Design review of an antibody Fv against Thioalkalivibrio glucose-inhibited division protein B

This site on glucose-inhibited division protein B from Thioalkalivibrio posed a mixed chemical problem. Aromatic rings and arginines lay together on its strands, bordered by proline-containing loops and a polar helical stretch, so a binder had to cover nonpolar surface while accommodating charge. All structures and outcomes here were computed, not measured in an assay.

Target sequence: MQAERIRHAGPALAGALLGLVLMACGGETTAPVTLDQLSSSAAEFDGEMVEVTGRVQSFDDPRHYWIEDHPRNRVAISPDAAVADRVGEEVRLVGRFSYDPESGRSLEVNAEATAAANASH

Starting Fv: VH: QVQLVQSGAEVKKPGASVKVSCKAFGYTFTSYYIHWVRQAPGQGLEWVGWIRPNNGETNYAQKFQGRVTMTRDTSISTAYMELSRLRSDDTAVYYCARERIFNNDFDIWGQGTMVTVSS VL: DIQMTQSPSSVSASVGDRVTIACRASESIGEALNWYQQRPGKAPQLLIYAASSLQSGVPSRFSGSGSGTDFTLTINSLQPEDFATYYCQQWKSWPHTFGGGTKLEIK

The two are predicted to dock like this:
Amino acid sequence: MQAERIRHAGPALAGALLGLVLMACGGETTAPVTLDQLSSSAAEFDGEMVEVTGRVQSFDDPRHYWIEDHPRNRVAISPDAAVADRVGEEVRLVGRFSYDPESGRSLEVNAEATAAANASH
Amino acid sequence: QVQLVQSGAEVKKPGASVKVSCKAFGYTFTSYYIHWVRQAPGQGLEWVGWIRPNNGETNYAQKFQGRVTMTRDTSISTAYMELSRLRSDDTAVYYCARERIFNNDFDIWGQGTMVTVSS
Amino acid sequence: DIQMTQSPSSVSASVGDRVTIACRASESIGEALNWYQQRPGKAPQLLIYAASSLQSGVPSRFSGSGSGTDFTLTINSLQPEDFATYYCQQWKSWPHTFGGGTKLEIK
Repeated sequence: MQAERIRHAGPALAGALLGLVLMACGGETTAPVTLDQLSSSAAEFDGEMVEVTGRVQSFDDPRHYWIEDHPRNRVAISPDAAVADRVGEEVRLVGRFSYDPESGRSLEVNAEATAAANASH
Repeated sequence: QVQLVQSGAEVKKPGASVKVSCKAFGYTFTSYYIHWVRQAPGQGLEWVGWIRPNNGETNYAQKFQGRVTMTRDTSISTAYMELSRLRSDDTAVYYCARERIFNNDFDIWGQGTMVTVSS
Repeated sequence: DIQMTQSPSSVSASVGDRVTIACRASESIGEALNWYQQRPGKAPQLLIYAASSLQSGVPSRFSGSGSGTDFTLTINSLQPEDFATYYCQQWKSWPHTFGGGTKLEIK
């Protein structure tokens, strides 16, 4: 597991570091990312805990869920329970991102971390 | 086995319309986007548009807006592309392709449908 | 639209040679690039996705590299069956544009 720590920085590059000031408790740091980053730089984030926002979409047969942004960068979501009652909604999720050559981009949602991230906003 | 099978070659006159079919086998048709890509003789690949089969949503390249219509029939796992007001420069092989939406690639292609537009 | 420029437009090489094909994007696309192989008279086939990931069943003599605007497809130890046209495709934004193709001819 690779963890990246982000600390408060001086004002010189404040904009570049603002999204990274929050530290995860329990030994693993979570960085906010965009769906664009997860799509175009998937290998960089493979295995990382990330915080990401997108609109919930689904297919039936087999039933599965993903989040997407307007340009339609997509990440599959598991477990289904994390998003099944929120189709069409914009959601903020925290979970472990992976990029599998066969199944593509996915996020295994951590319910506790997701709840914590949403409570702090 | 997973495959896409397209309708046979068409010969059309300028001003006519053509409707090409693309039938899916071996996978759940409504769980993948279908794209249409054409290739004029001796030329490269040109994207025409996509359809989301579960709800019929479409997106067309601007060049084809107003002339192309993509539809599907989920009961027979078939996508369609109709191109109207045909011109001689619409002569091409038309491919359908399945997008793996979490990989952003076209992993399965139909065999292609030659559409020839001549007077 | 993001323009994709391939070079060279054609190349002749011998069996066993190493061939390199380039693809350049008009703006940064990260790793959002695929490579397809199209043999004469056949549909394109996915070769490489996400700039460097080899599709299942593709021989290891094929490799892809690059990020941002400059990308390379390399074929090591060229085989007779590699005679084809190769296309890159970006998927950073719609429309997902293709390069103009590189035709590989065996000497």

Binder residues carry H: or L: for the heavy or light chain, and unprefixed residues belong to the target. Numbering is sequential along each chain. Each variant was compared with the parent sequence, the best design up to that point.

Predicted affinity after H:Y33Q and L:W91L was reduced, and both were dropped. H:Tyr33 in CDR-H1 had rested against Phe59 and Arg74, and L:Trp91 in CDR-L3 against Ser39 and Arg105. The variant could not be placed reliably on the target. Losing aromatic surface was a plausible cause, but neither mutation could be singled out.

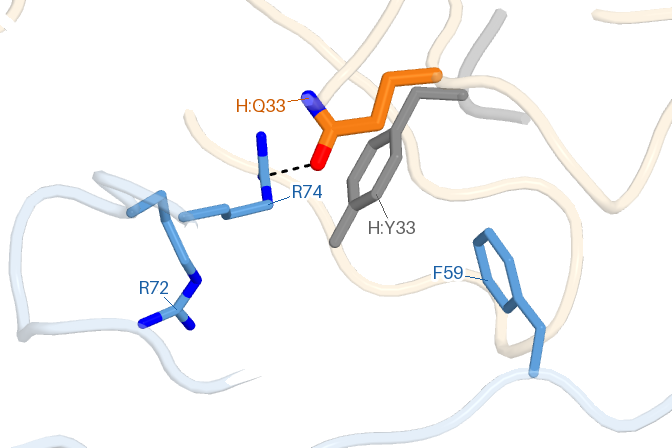
H:Y33Q is shown with the old side chain gray, the new one orange, and target residues Phe59, Arg72 and Arg74 blue. Only one of the repeated predictions is pictured each time, with dashes for its possible hydrogen bonds; the discussion ignores those that don't recur across predictions.

With H:N54D installed, the Fv was predicted to be a superior binder and became the parent sequence. This CDR-H2 residue lay against Phe59 as either amide or carboxylate. Elsewhere, H:Thr28 lost its hydrogen bond to the Asp61 backbone, H:Ser31 its contact with Phe59, and L:Trp91 its contact with Arg105. Negative charge may have suited the arginine-bearing site, but the contacts did not explain the gain.

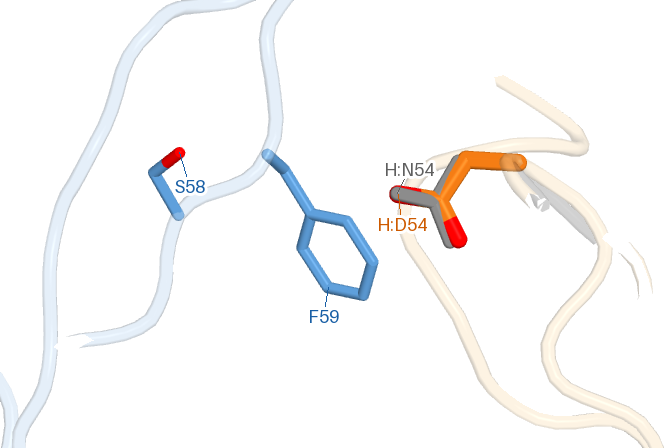
H:N54D is shown with target Ser58 and Phe59.

The pair H:I101V and L:E31S was computed to destabilize binding and was discarded. In CDR-H3, isoleucine had contacted Trp66 and Arg74, whereas valine touched Phe59 and Arg74 and hydrogen-bonded to the latter through its backbone. In CDR-L1, serine kept the backbone pairing with Ser40 and added a hydrogen bond there. Among other shifts, H:Arg52 left Trp66 and H:Tyr33 lost a hydrogen bond to Arg74. Poorer coverage of Trp66 may have outweighed the new bonds.

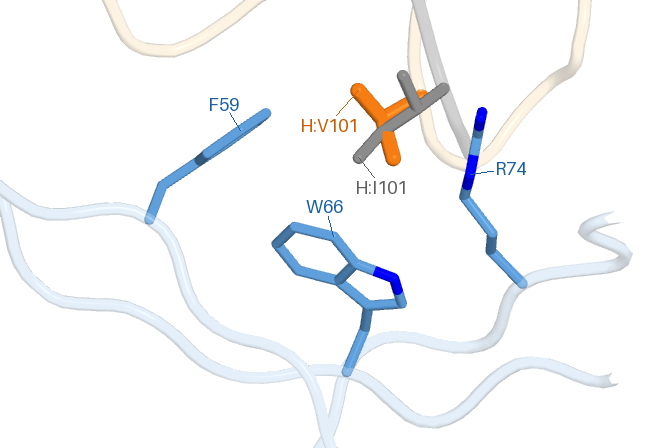
H:I101V is shown with target Phe59, Trp66 and Arg74.

The variant carrying H:E99Y and H:F102R was set against the parent sequence, and its modelled binding was far inferior. In CDR-H3, H:Glu99 had formed a salt bridge with Arg74, while H:Phe102 had nestled among His64, Trp66, Arg74, Val75, Ala76 and Gly104. No dependable structure emerged, but removing an acid and adding a base beside Arg74 probably worked against both charge pairing and packing. Neither was kept.

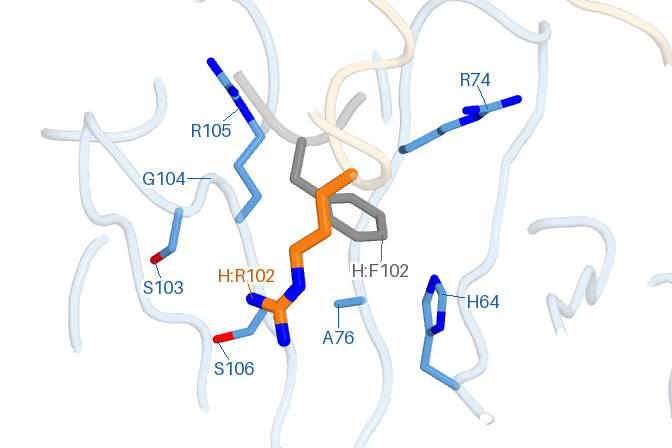
H:F102R is shown with target residues including His64, Arg74, Ala76 and Arg105.

Introducing L:S53D left predicted binding about the same, and the parent sequence stood. The CDR-L2 serine had only grazed Tyr99 and Pro101. Aspartate made a hydrogen bond to Tyr99, and L:Trp94 gained contact with Pro71. The new bond may only have repaid the cost of drawing a carboxylate away from water.

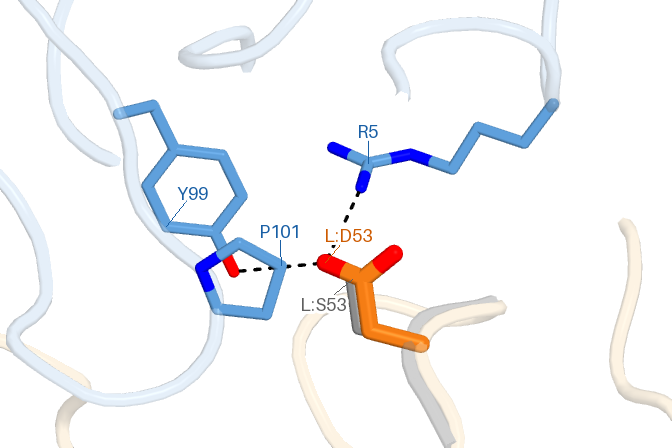
L:S53D is shown with target Arg5, Tyr99 and Pro101, with the old binder laid onto the new pose.

Combining H:N103L with L:S53D was predicted to be strongly beneficial, and both were carried forward. In CDR-H3, asparagine's hydrogen bond to the Pro101 backbone gave way to leucine packing against Tyr99 and Gly104. L:Asp53 both bonded to and leaned on Tyr99, which L:Ala50 no longer touched. The H:Ile101 backbone gained a hydrogen bond to Arg74 as H:Tyr33 lost one. Since L:S53D alone had been neutral, the gain probably came from leucine's nonpolar contact, by itself or in concert with the aspartate.

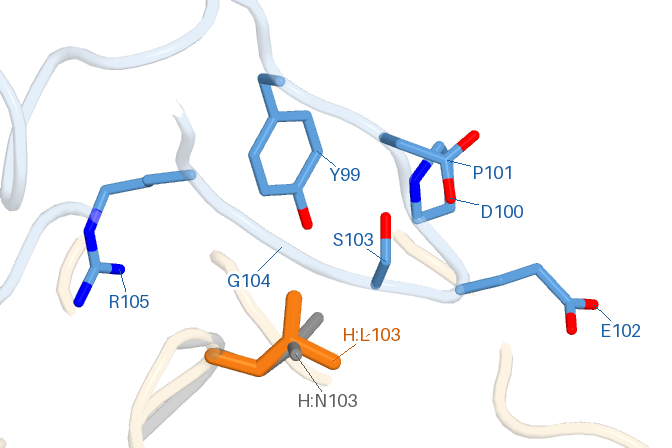
H:N103L is shown with the target stretch from Tyr99 to Arg105.

Expected affinity after H:Y32F was essentially unchanged, and the mutation was not retained. Either ring at this CDR-H1 position merely brushed Phe59, so the hydroxyl appeared to contribute little.

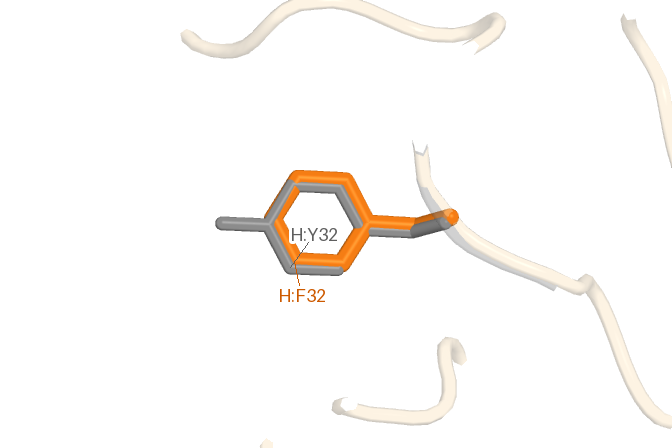
H:Y32F is shown with no target residue close enough to draw.

With H:S31M installed, the Fv was modelled as an inferior binder and set aside. In the parent sequence, this CDR-H1 serine touched Phe59 and hydrogen-bonded to the Asp61 backbone. Methionine reached Phe59, Pro62 and His64 but gave up that bond, suggesting that a small polar group was worth more here than wider packing.

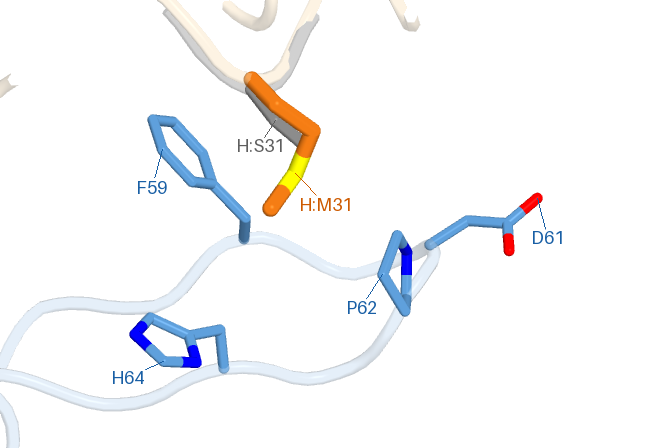
H:S31M is shown with target Phe59, Asp61, Pro62 and His64.

Together, H:S31R and H:F102R were computed to destabilize binding severely, and neither was kept. H:Arg31 touched Phe59 and Pro62 but lacked the bond to Asp61. H:Arg102 hydrogen-bonded to His64 and lay against Ala76, Ser103 and Gly104, losing phenylalanine's contacts with Trp66, Arg74 and Val75 and its backbone-to-backbone bond with Arg105. A flexible cation seemed a poor substitute for the ring, although H:F102R was never tested alone.

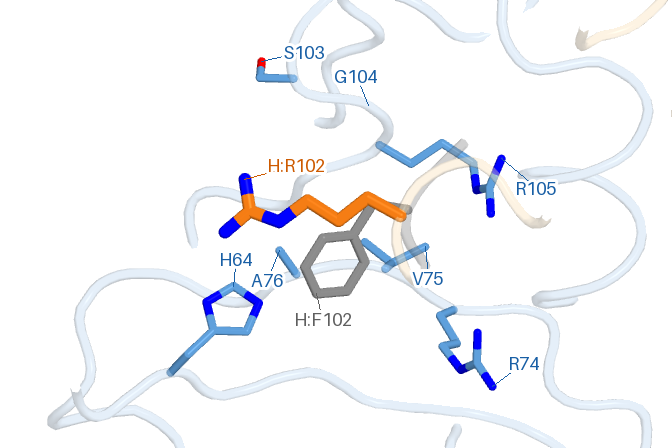
H:F102R is shown with target residues including His64, Arg74, Val75 and Arg105.

Against the parent sequence, the variant with H:W50R and H:N104S had far inferior predicted binding and was rejected. The CDR-H2 tryptophan had only skimmed Arg72, whereas arginine pressed a like charge against it. In CDR-H3, serine lost asparagine's hydrogen bond to Arg105 and found no lasting partner. Repulsion, the missing bond or both could have been responsible.

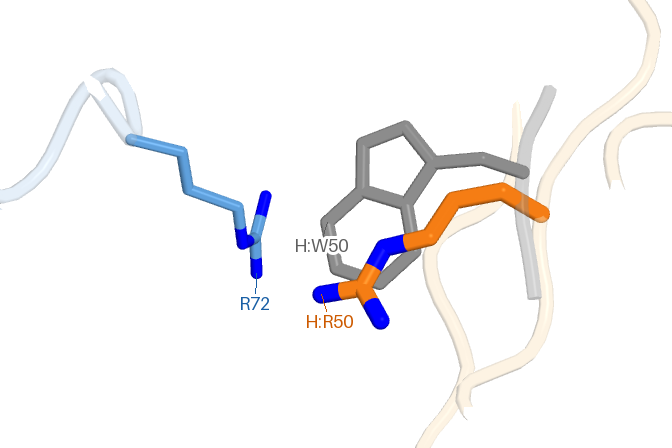
H:W50R is shown with target Arg72.

Introducing H:I101P and L:E31D lowered predicted binding, so the parent sequence stayed. Proline preserved the contacts with Arg74 but lost isoleucine's reach to Phe59 and Trp66, and H:Asn104 released Arg105. L:Asp31 retained the backbone pairing with Ser40. New contacts elsewhere, including H:Leu103 with Pro101, did not compensate. The losses pointed toward CDR-H3 without isolating the proline's effect.

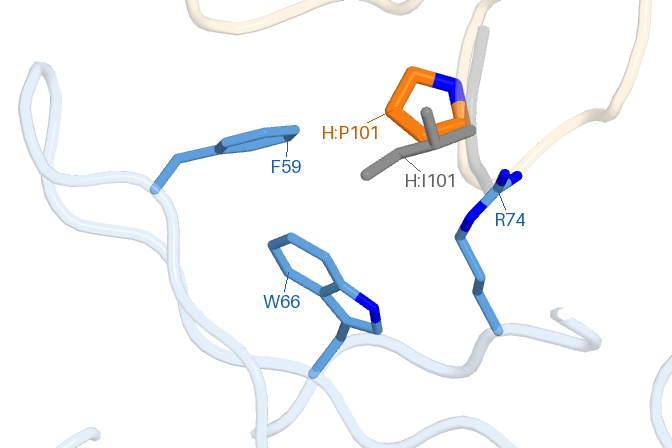
H:I101P is shown with target Phe59, Trp66 and Arg74.

For H:T30L with H:D105N, the computed verdict was beneficial, and both entered the parent sequence. The CDR-H1 residue scarcely met Phe59 before or after, and the CDR-H3 residue made no persistent target contact in either form. H:Tyr33 regained its hydrogen bond to Arg74, H:Leu103 reached Pro101 and L:Lys92 met Ser40, while H:Ile101 lost its backbone bond to Arg74 and L:Trp94 left Arg72. The benefit was presumably indirect and could not be assigned to either mutation.

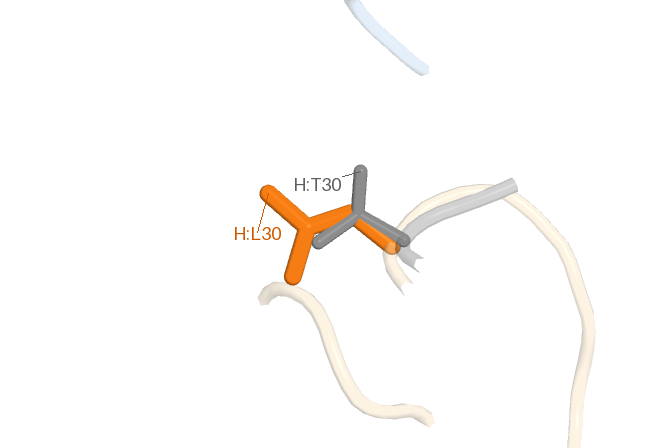
H:T30L is shown with no target residue close enough to draw.

Predicted affinity after H:Y32N and H:Y33P was greatly reduced, and both were dropped. H:Asn32 lost an already marginal contact with Phe59. H:Pro33 hardly reached Arg74, forfeiting tyrosine's hydrogen bond to it and the packing against Phe59. H:Thr28, H:Arg52 and H:Ile101 also lost contacts, suggesting that the disturbance spread beyond CDR-H1.

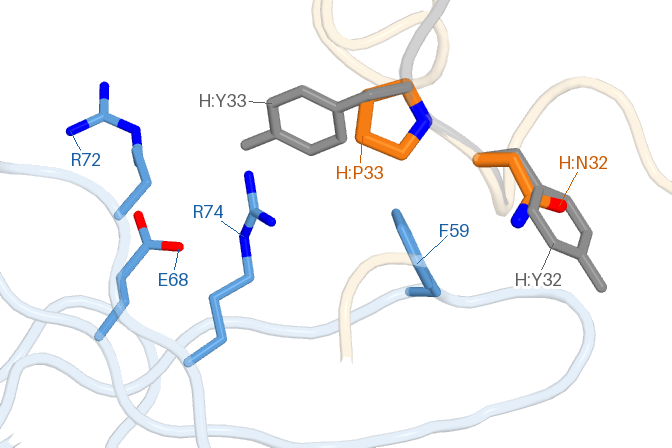
H:Y33P and H:Y32N are shown with target Phe59, Glu68, Arg72 and Arg74.

With L:E31H installed, the Fv was predicted to be a roughly equivalent binder, and the parent sequence remained. Histidine kept the backbone pairing with Ser40 and added a hydrogen bond to that backbone, while L:Lys92 lost contact with Ser40. The pairing had survived every substitution here, as expected of a main-chain interaction.

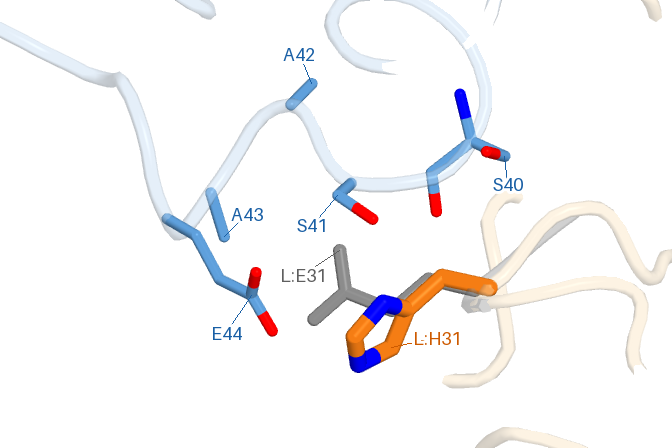
L:E31H is shown with the target stretch from Ser40 to Glu44.

The best design overall carried H:T30L, H:N54D, H:N103L, H:D105N and L:S53D. It was predicted to bind far better than the starting Fv, and its interface was modelled with confidence.

Final Fv: VH: QVQLVQSGAEVKKPGASVKVSCKAFGYTFLSYYIHWVRQAPGQGLEWVGWIRPDNGETNYAQKFQGRVTMTRDTSISTAYMELSRLRSDDTAVYYCARERIFLNNFDIWGQGTMVTVSS VL: DIQMTQSPSSVSASVGDRVTIACRASESIGEALNWYQQRPGKAPQLLIYAASDLQSGVPSRFSGSGSGTDFTLTINSLQPEDFATYYCQQWKSWPHTFGGGTKLEIK

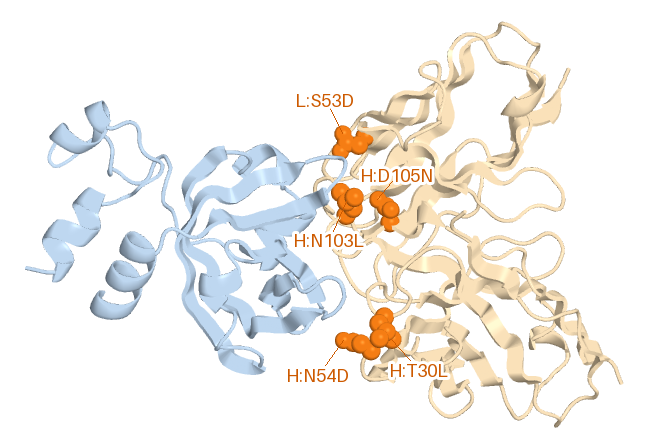
The whole final complex is shown with the target pale blue, the binder pale orange, and side chains that differ from the start as orange spheres.

The predictions favored a nonpolar core in CDR-H3: isoleucine at H:101 spanning Phe59, Trp66 and Arg74, phenylalanine at H:102 among His64, Trp66 and their neighbors, and leucine at H:103 against Tyr99 and Pro101, accompanied by L:Asp53. Around it, they favored acidic or hydrogen-bonding partners for the target's arginines, with H:Glu99 and the aromatic H:Tyr33 at Arg74, H:Glu57 at Arg72 and H:Asn104 at Arg105. Serine was preferred at H:31, as were H:Asp54 and the H:Leu30 and H:Asn105 pair, for less evident reasons. L:Trp91 and L:Lys92 held the helical edge, while H:32 tolerated phenylalanine and L:31 histidine. Judging mostly from paired mutations, the predictions disfavored new positive charge beside the target's arginines, smaller side chains at H:101, and loss of the rings at H:33 and H:102.